Designing a minibinder against ribosome-binding factor A

A phenylalanine on a loop marked the site on ribosome-binding factor A, from Pseudomonadota, where an 86-residue helical minibinder was modelled. Beside it ran a strand, with a helix of charged and hydrophobic residues nearby. All structures and binding effects described here were predicted by a model, and none was measured in an experiment.

Target sequence: MPQEYSRTERVADYLQQELAKLLLHSVRDPRAEFVNITAVDVSRDLRYAKVYYTKLGVEDAESAADVTRVLDRAAGFLRTEVAKGSSLRTVPKLTFKFDESVGRGRHMEDLLGKARASDARHADQDETDED

Starting binder sequence: PDYVARFRRFKEAIEELGISRRLRNFLRRKEDFLENARKKGKSEAELREVAIFLIENFGGYARRRGEDSEEIVRLIESALAELRAQ

Structure prediction before any mutation:
């Protein structure tokens, strides 16, 4: 069985699914348009969730600063909307973070002649939190 | 070109490899994302860019999960090459 079995991972999967729907259908700020949720990390005590995102046309965290701010300002609304449809006892508090790992993946297509893509620095550690 | 249909073909090709439920759900959400962009009246050029963006995000997601098999990587590269040749 996947080791995911943990409660934090189940809550993270649920949040990723629900936030993706809410961002697609319920948030109207143009700066949140084309925001894609790529991962959600939930703290072990289930009180906090870090929501990783990408946005079309935004390549790094500095360029994403305004988008992050808009998403963080919407976090209370999003948390409340998740709570309305949820059997979770408490929905974690949300913060948003631009996912730099995807930007680096795009950057790899720009790299000159290096075709060993997938394995390179994996100390599993391009992205890291796989452990 | 119908970029929603192209994305759907990519999704189906990936699904034929026998992928995890999480990868399948991710792809379904990306198809919905692209369909919504079309419903909002985005141009063909914009839909192409969205499709590329979504396939790249799937690649990143699969890699983050350790589920980026050689077959998946080849399908991603092939789909991106096709879209970028437009």
């Amino acid at each position: 069985m996947p080791q995911e079995y943990s409660r934090t991972e189940r809550v993270a999967d649920y949040l990723q699914q629900e936030l993706a729907k809410l961002l697609l259908h319920s948030v109207r700020d143009p700066r949140a348009e084309f925001v894609n949720i790529t991962a959600v990390d939930v703290s072990r005590d289930l009180r906090y969730a870090k929501v990783y995102y990408t946005k079309l046309g935004v390549e790094d965290a500095e360029s994403a600063a305004d988008v992050t701010r808009v998403l963080d300002r919407a976090a209370g609304f999003l948390r409340t909307e998740v709570a309305k449809g949820s059997s979770l006892r408490t929905v974690p508090k949300l913060t948003f973070k631009f996912d730099e790992s995807v930007g680096r993946g795009r950057h790899m297509e720009d790299l000159l002649g290096k075709a060993r893509a997938s394995d390179a620095r994996h100390a599993d550690q391009d992205e890291t939190d796989e452990d | 070109p119908d970029y929603v249909a192209r994305f759907r073909r990519f999704k189906e090709a990936i699904e034929e490899l026998g992928i995890s439920r999480r990868l399948r759900n991710f792809l379904r959400r990306k198809e919905d994302f692209l369909e919504n962009a079309r419903k909002k009246g985005k141009s063909e050029a914009e839909l192409r860019e969205v499709a590329i963006f979504l396939i790249e995000n799937f690649g990143g997601y699969a890699r983050r999960r350790g589920e980026d098999s050689e077959e998946i990587v080849r399908l991603i590269e092939s789909a991106l090459a096709e879209l970028r040749a437009q």

The starting binder met the target mainly through its second and third helices. Its F33 lay against target F34, V35 and N36, its K30 and N57 hydrogen-bonded to target N36, and its R22 formed salt bridges with target E9 and D13. Each step made one or more swaps in the parent, meaning the best binder so far, and was compared with it.

Step 1. The swaps R21E and K42R left predicted binding about the same, and the parent was kept. Binder position 21, in helix 2, had no lasting target contact with either charge. In the binder's loop, arginine did what K42 had done, pairing with target E33 and resting on F34. Both side chains offered a positive tip on a long, partly hydrophobic stem. Binder R29 also gained contact with target Q16.

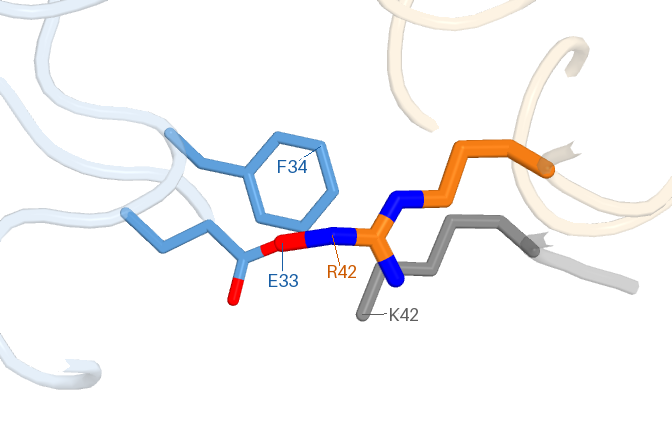
K42R beside target E33 and F34, with the old side chain in gray, the new one in orange and target residues in blue. Throughout, dashed lines are the polar contacts of just the one model drawn; the discussion ignores those that don't recur across predictions.

Step 2. With D32L and N57S, the binder underperformed in silico. In the parent, D32 in helix 2 had only grazed target L24, whereas N57 in helix 3 had hydrogen-bonded to target N36 and T54. Serine may have been too short to replace those bonds, but the variant could not be placed reliably, and neither swap was tested alone.

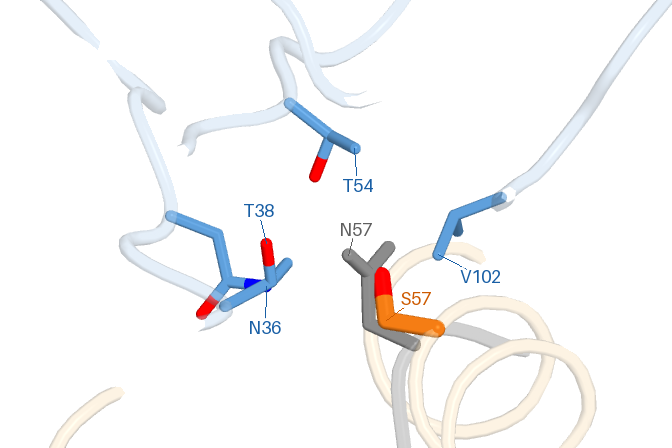
N57S among target N36, T38, T54 and V102.

Step 3. Together, K40T and K42Q were predicted to destabilize the complex. Binder K42 had formed a salt bridge with target E33, and K40 had lain just within reach of the same glutamate. Removing both positive charges plausibly cost attraction to this acidic loop residue, although no dependable bound structure emerged to confirm it.

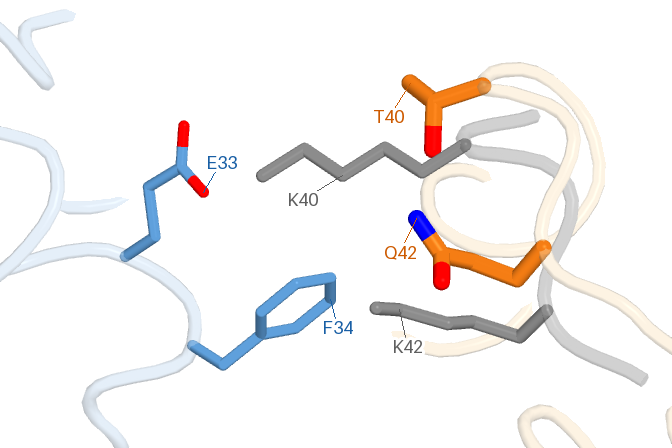
K42Q and K40T near target E33 and F34.

Step 4. F53Y made no appreciable difference to predicted binding and was not adopted. The ring, in helix 3, still lay against target N36, T54, K55 and L56, and tyrosine added hydrogen bonds, largely to the target backbone. Such bonds may only have repaid the cost of taking a hydroxyl group out of water.

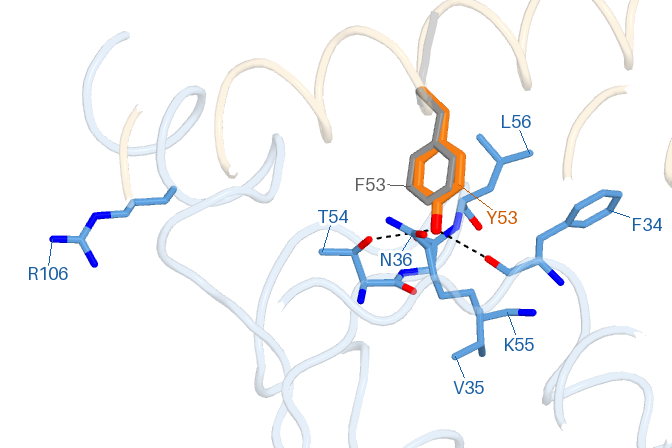
F53Y with target F34, N36, T54, K55 and L56.

Step 5. The K40R variant performed about as well as the parent in silico and did not replace it. Where lysine had scarcely reached target E33, arginine formed a salt bridge. It also came close to the positive target R28, so attraction and repulsion may have offset each other.

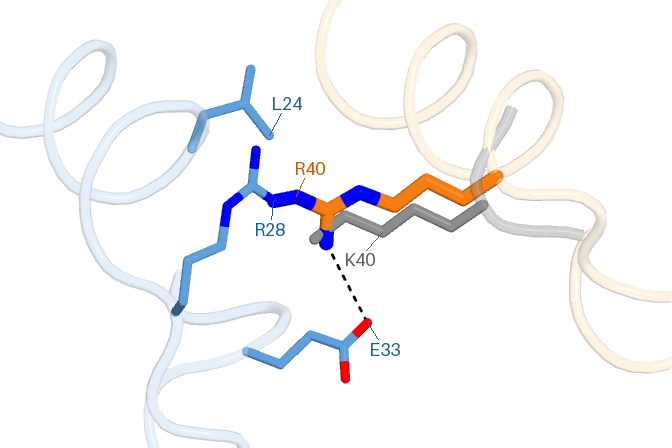
K40R alongside target L24, R28 and E33.

Step 6. After E49L, predicted binding was essentially unchanged, and the starting design remained the parent. The glutamate in helix 3 had brushed target L56. The binder now sat differently, with leucine against target L111 and L112, but this chemically reasonable hydrophobic match brought no net advantage.

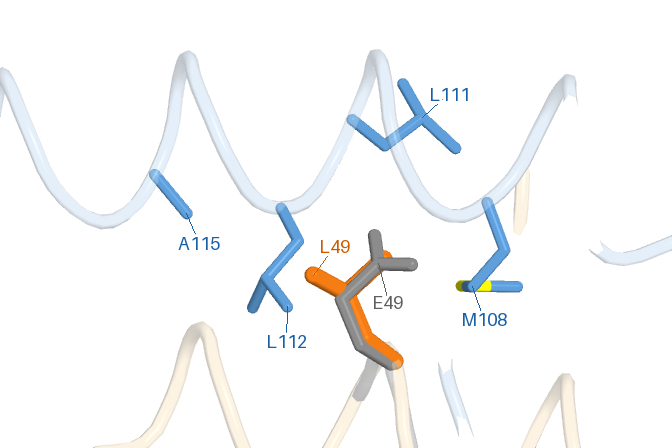
E49L near target M108, L111, L112 and A115, with the old binder superimposed on the new pose.

Step 7. A binder carrying N36F, F53Q and N57K was predicted to bind far worse. In the parent, binder N36 had touched target L24, F53 had covered target N36 and T54 through L56, and N57 had hydrogen-bonded to target N36 and T54. The variant had no trustworthy placement, and with both contact helices altered at once, the loss could not be assigned to one swap.

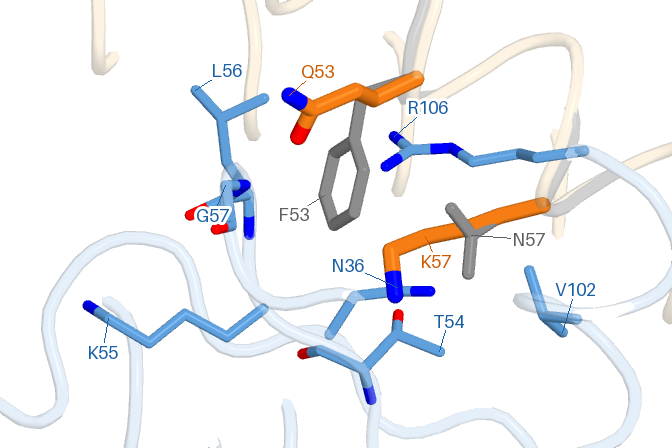
N57K and F53Q near target N36, T54, K55 and L56, with the variant superimposed on the earlier design's pose.

Step 8. The pair R29Q and N36H outperformed the parent in silico, and both swaps were carried forward. Their own contacts in helix 2 hardly changed: glutamine, like arginine, skimmed target Q16, Q17 and A20, and histidine took over the contact with target L24. Elsewhere, binder Y61 settled against target T38. That added packing may have helped, but the contacts did not reveal which swap mattered.

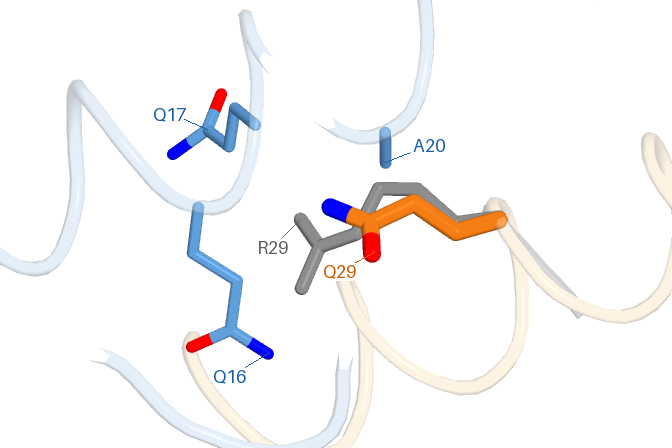
R29Q facing target Q16, Q17 and A20.

Step 9. Predicted binding was weaker with D32W, F53L and R63V. The binder shifted, and tryptophan leaned on target K21, where aspartate had lightly touched L24 and H25. Leucine kept only a glancing contact with target L56, and valine came just within reach of target L111. Binder N57 also lost its packing against target T54. The new contacts apparently failed to make up for the old, though no swap could be singled out.

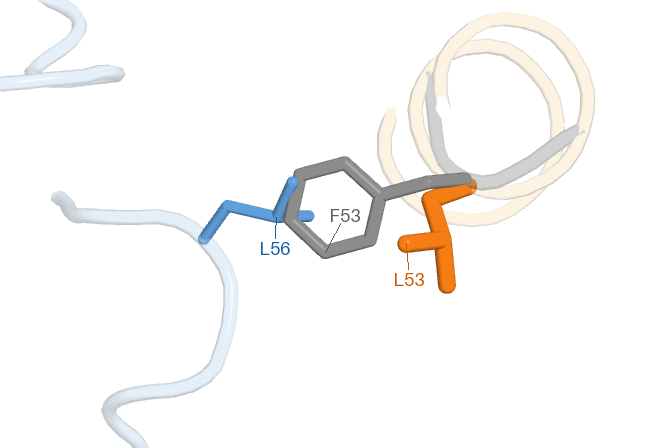
F53L beside target L56, with the old binder superimposed on the new pose.

Step 10. Y61F was neutral in silico, so the tyrosine stayed. Without its hydroxyl, this helix 3 ring went from resting on target T38 to only grazing it. Neither the hydroxyl nor close contact with T38 seemed important in this parent, which weakened the packing explanation for step 8.

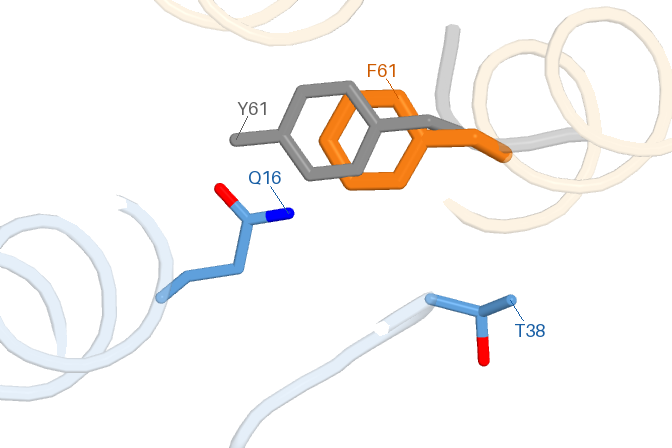
Y61F with target Q16 and T38.

Step 11. Combining Q29K with R48H was predicted to destabilize the complex greatly. Binder R48, in helix 3, had made no persistent target contact, while Q29 had faced the target helix around Q17 and A20. Lysine might have been repelled by the nearby target K21. However, arginine had been accommodated at position 29 earlier, and this variant gave no reliable structure, so the size of the loss remained unexplained.

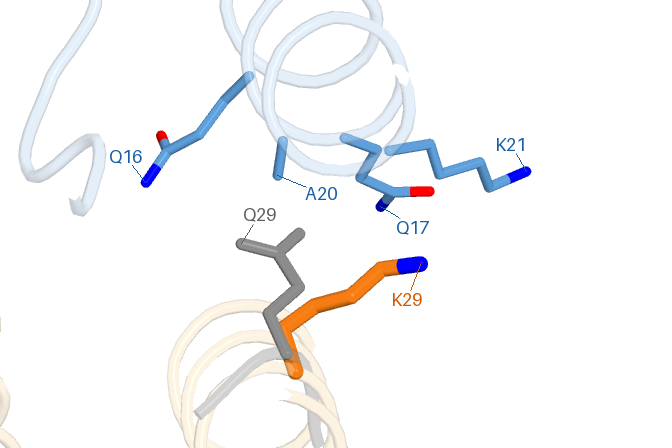
Q29K near target Q16, Q17, A20 and K21.

Step 12. On its own, F53Q was predicted to stabilize the complex, and the variant became the parent. Glutamine gave up the ring's broad contact and only brushed target T54, which binder N57 also released. As the binder shifted, its F26 met target Q16, its H36 reached target F34, and its K30 hydrogen-bonded to the backbone of target I37. The benefit probably came from this reseating of helix 2. The same swap had been part of step 7, showing how little a combined result could say about one member.

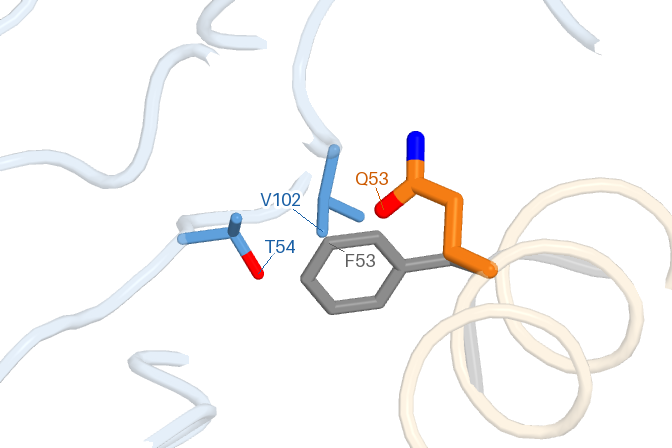
F53Q near target T54 and V102, with the old binder superimposed on the new pose.

Step 13. F33L made predicted binding far weaker. The phenylalanine in helix 2 had spanned target F34, V35 and N36, whereas leucine reached only N36. The binder moved, and its K30 no longer lay against target N36. Since leucine is also hydrophobic, this single swap suggested that the patch needed the breadth and flat shape of an aromatic ring.

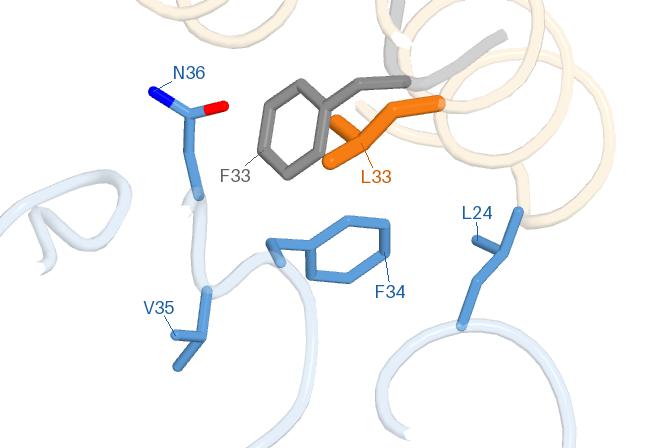
F33L against target L24, F34, V35 and N36.

Step 14. The H36M variant underperformed in silico. Methionine touched target L24 and F34 just as histidine had, but the binder changed position and its F26 lost contact with target Q16. The cost may therefore have arisen farther along helix 2, even though the new side chain suited its hydrophobic neighbours.

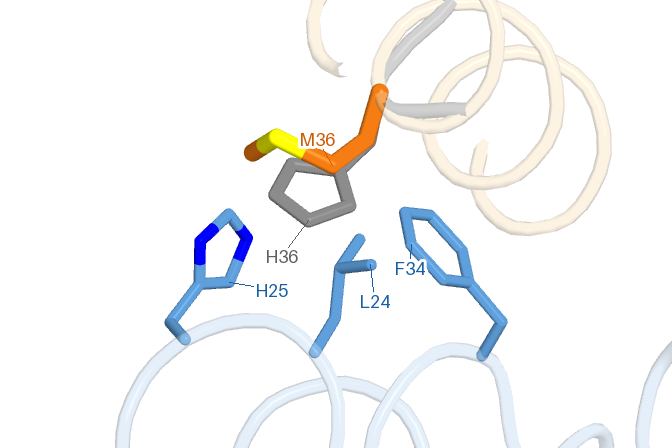
H36M near target L24, H25 and F34, with the old binder superimposed on the new pose.

Step 15. With H36V, K42R and R65K, the binder was predicted to bind better, and all three swaps entered the parent. Valine kept the contact with target L24 but left F34, while arginine preserved the loop's contacts with target F34 and L56. In helix 3, lysine paired with both target E9 and D13, where R65 had reached only D13. Binder D32 gained a hydrogen bond to target H25, and F33 extended to target L24. The extra salt bridge and a closer fit of helix 2 were both plausible causes, but their contributions could not be separated.

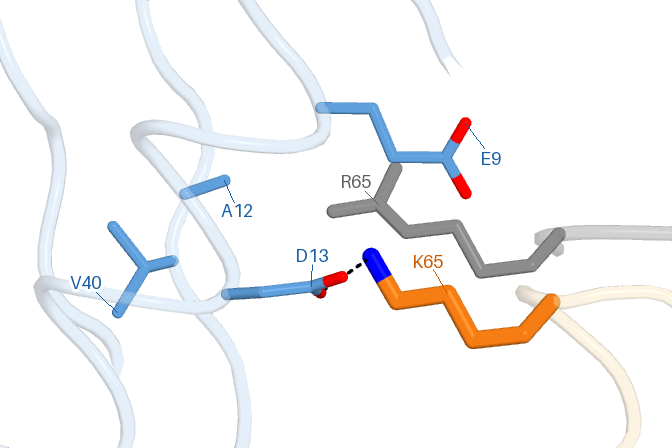
R65K with target E9, A12, D13 and V40.

Step 16. Introducing I14L and F33L weakened predicted binding, and the parent was retained. Binder position 14, in helix 1, had no lasting target contact before or after. Leucine at 33 again touched only target N36, giving up L24, F34 and V35. Hydrogen bonds from binder D32 to target H25 and from binder Y61 to target D13 also disappeared. Given step 13, loss of the ring was the likelier cause.

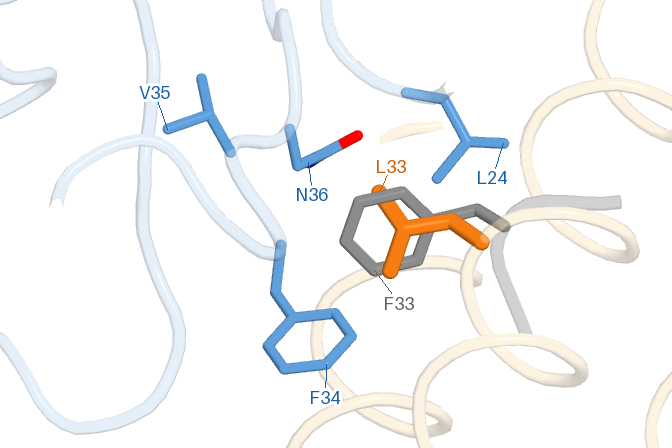
F33L with target L24, F34, V35 and N36.

The best design overall came from step 15. It differed from the start by R29Q, N36V, K42R, F53Q and R65K, was predicted to bind far better, and had a confidently modelled interface.

Final binder sequence: PDYVARFRRFKEAIEELGISRRLRNFLRQKEDFLEVARKKGRSEAELREVAIQLIENFGGYARRKGEDSEEIVRLIESALAELRAQ

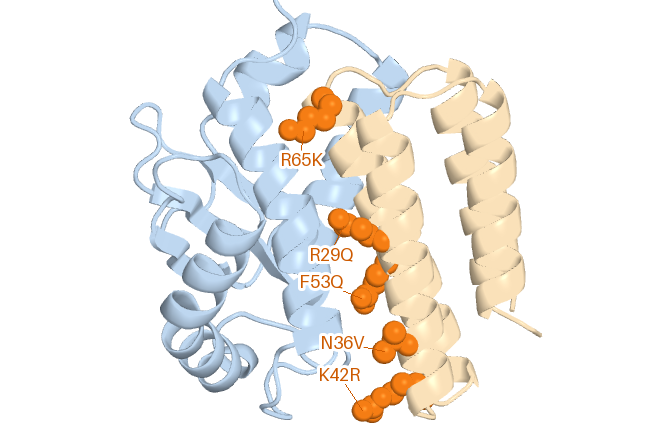
The final complex, with the target in pale blue, the binder in pale orange and side chains that differ from the start as orange spheres.

Against this target, the predictions most clearly favored phenylalanine at binder position 33, lying across target L24, F34, V35 and N36. Around it, the best design placed a compact valine at 36 against target L24, a neutral glutamine at 29 hydrogen-bonded to target Q17, and long, positive side chains at 40 and 42 by the loop bearing target E33 and F34. Binder K30, N57 and R64 supplied hydrogen bonds along the target strand from N36 to T38, while R22 and K65 paired with the acidic target E9 and D13. Several of these roles were inferred from the modelled structure alone. At binder position 53, the predictions preferred glutamine to phenylalanine despite its sparser contacts.

The swaps to avoid were leucine at binder position 33 and methionine at 36. With less certainty, because the changes came in combinations, the predictions also disfavored replacing binder N57, putting lysine at 29, or removing the positive charges at both 40 and 42.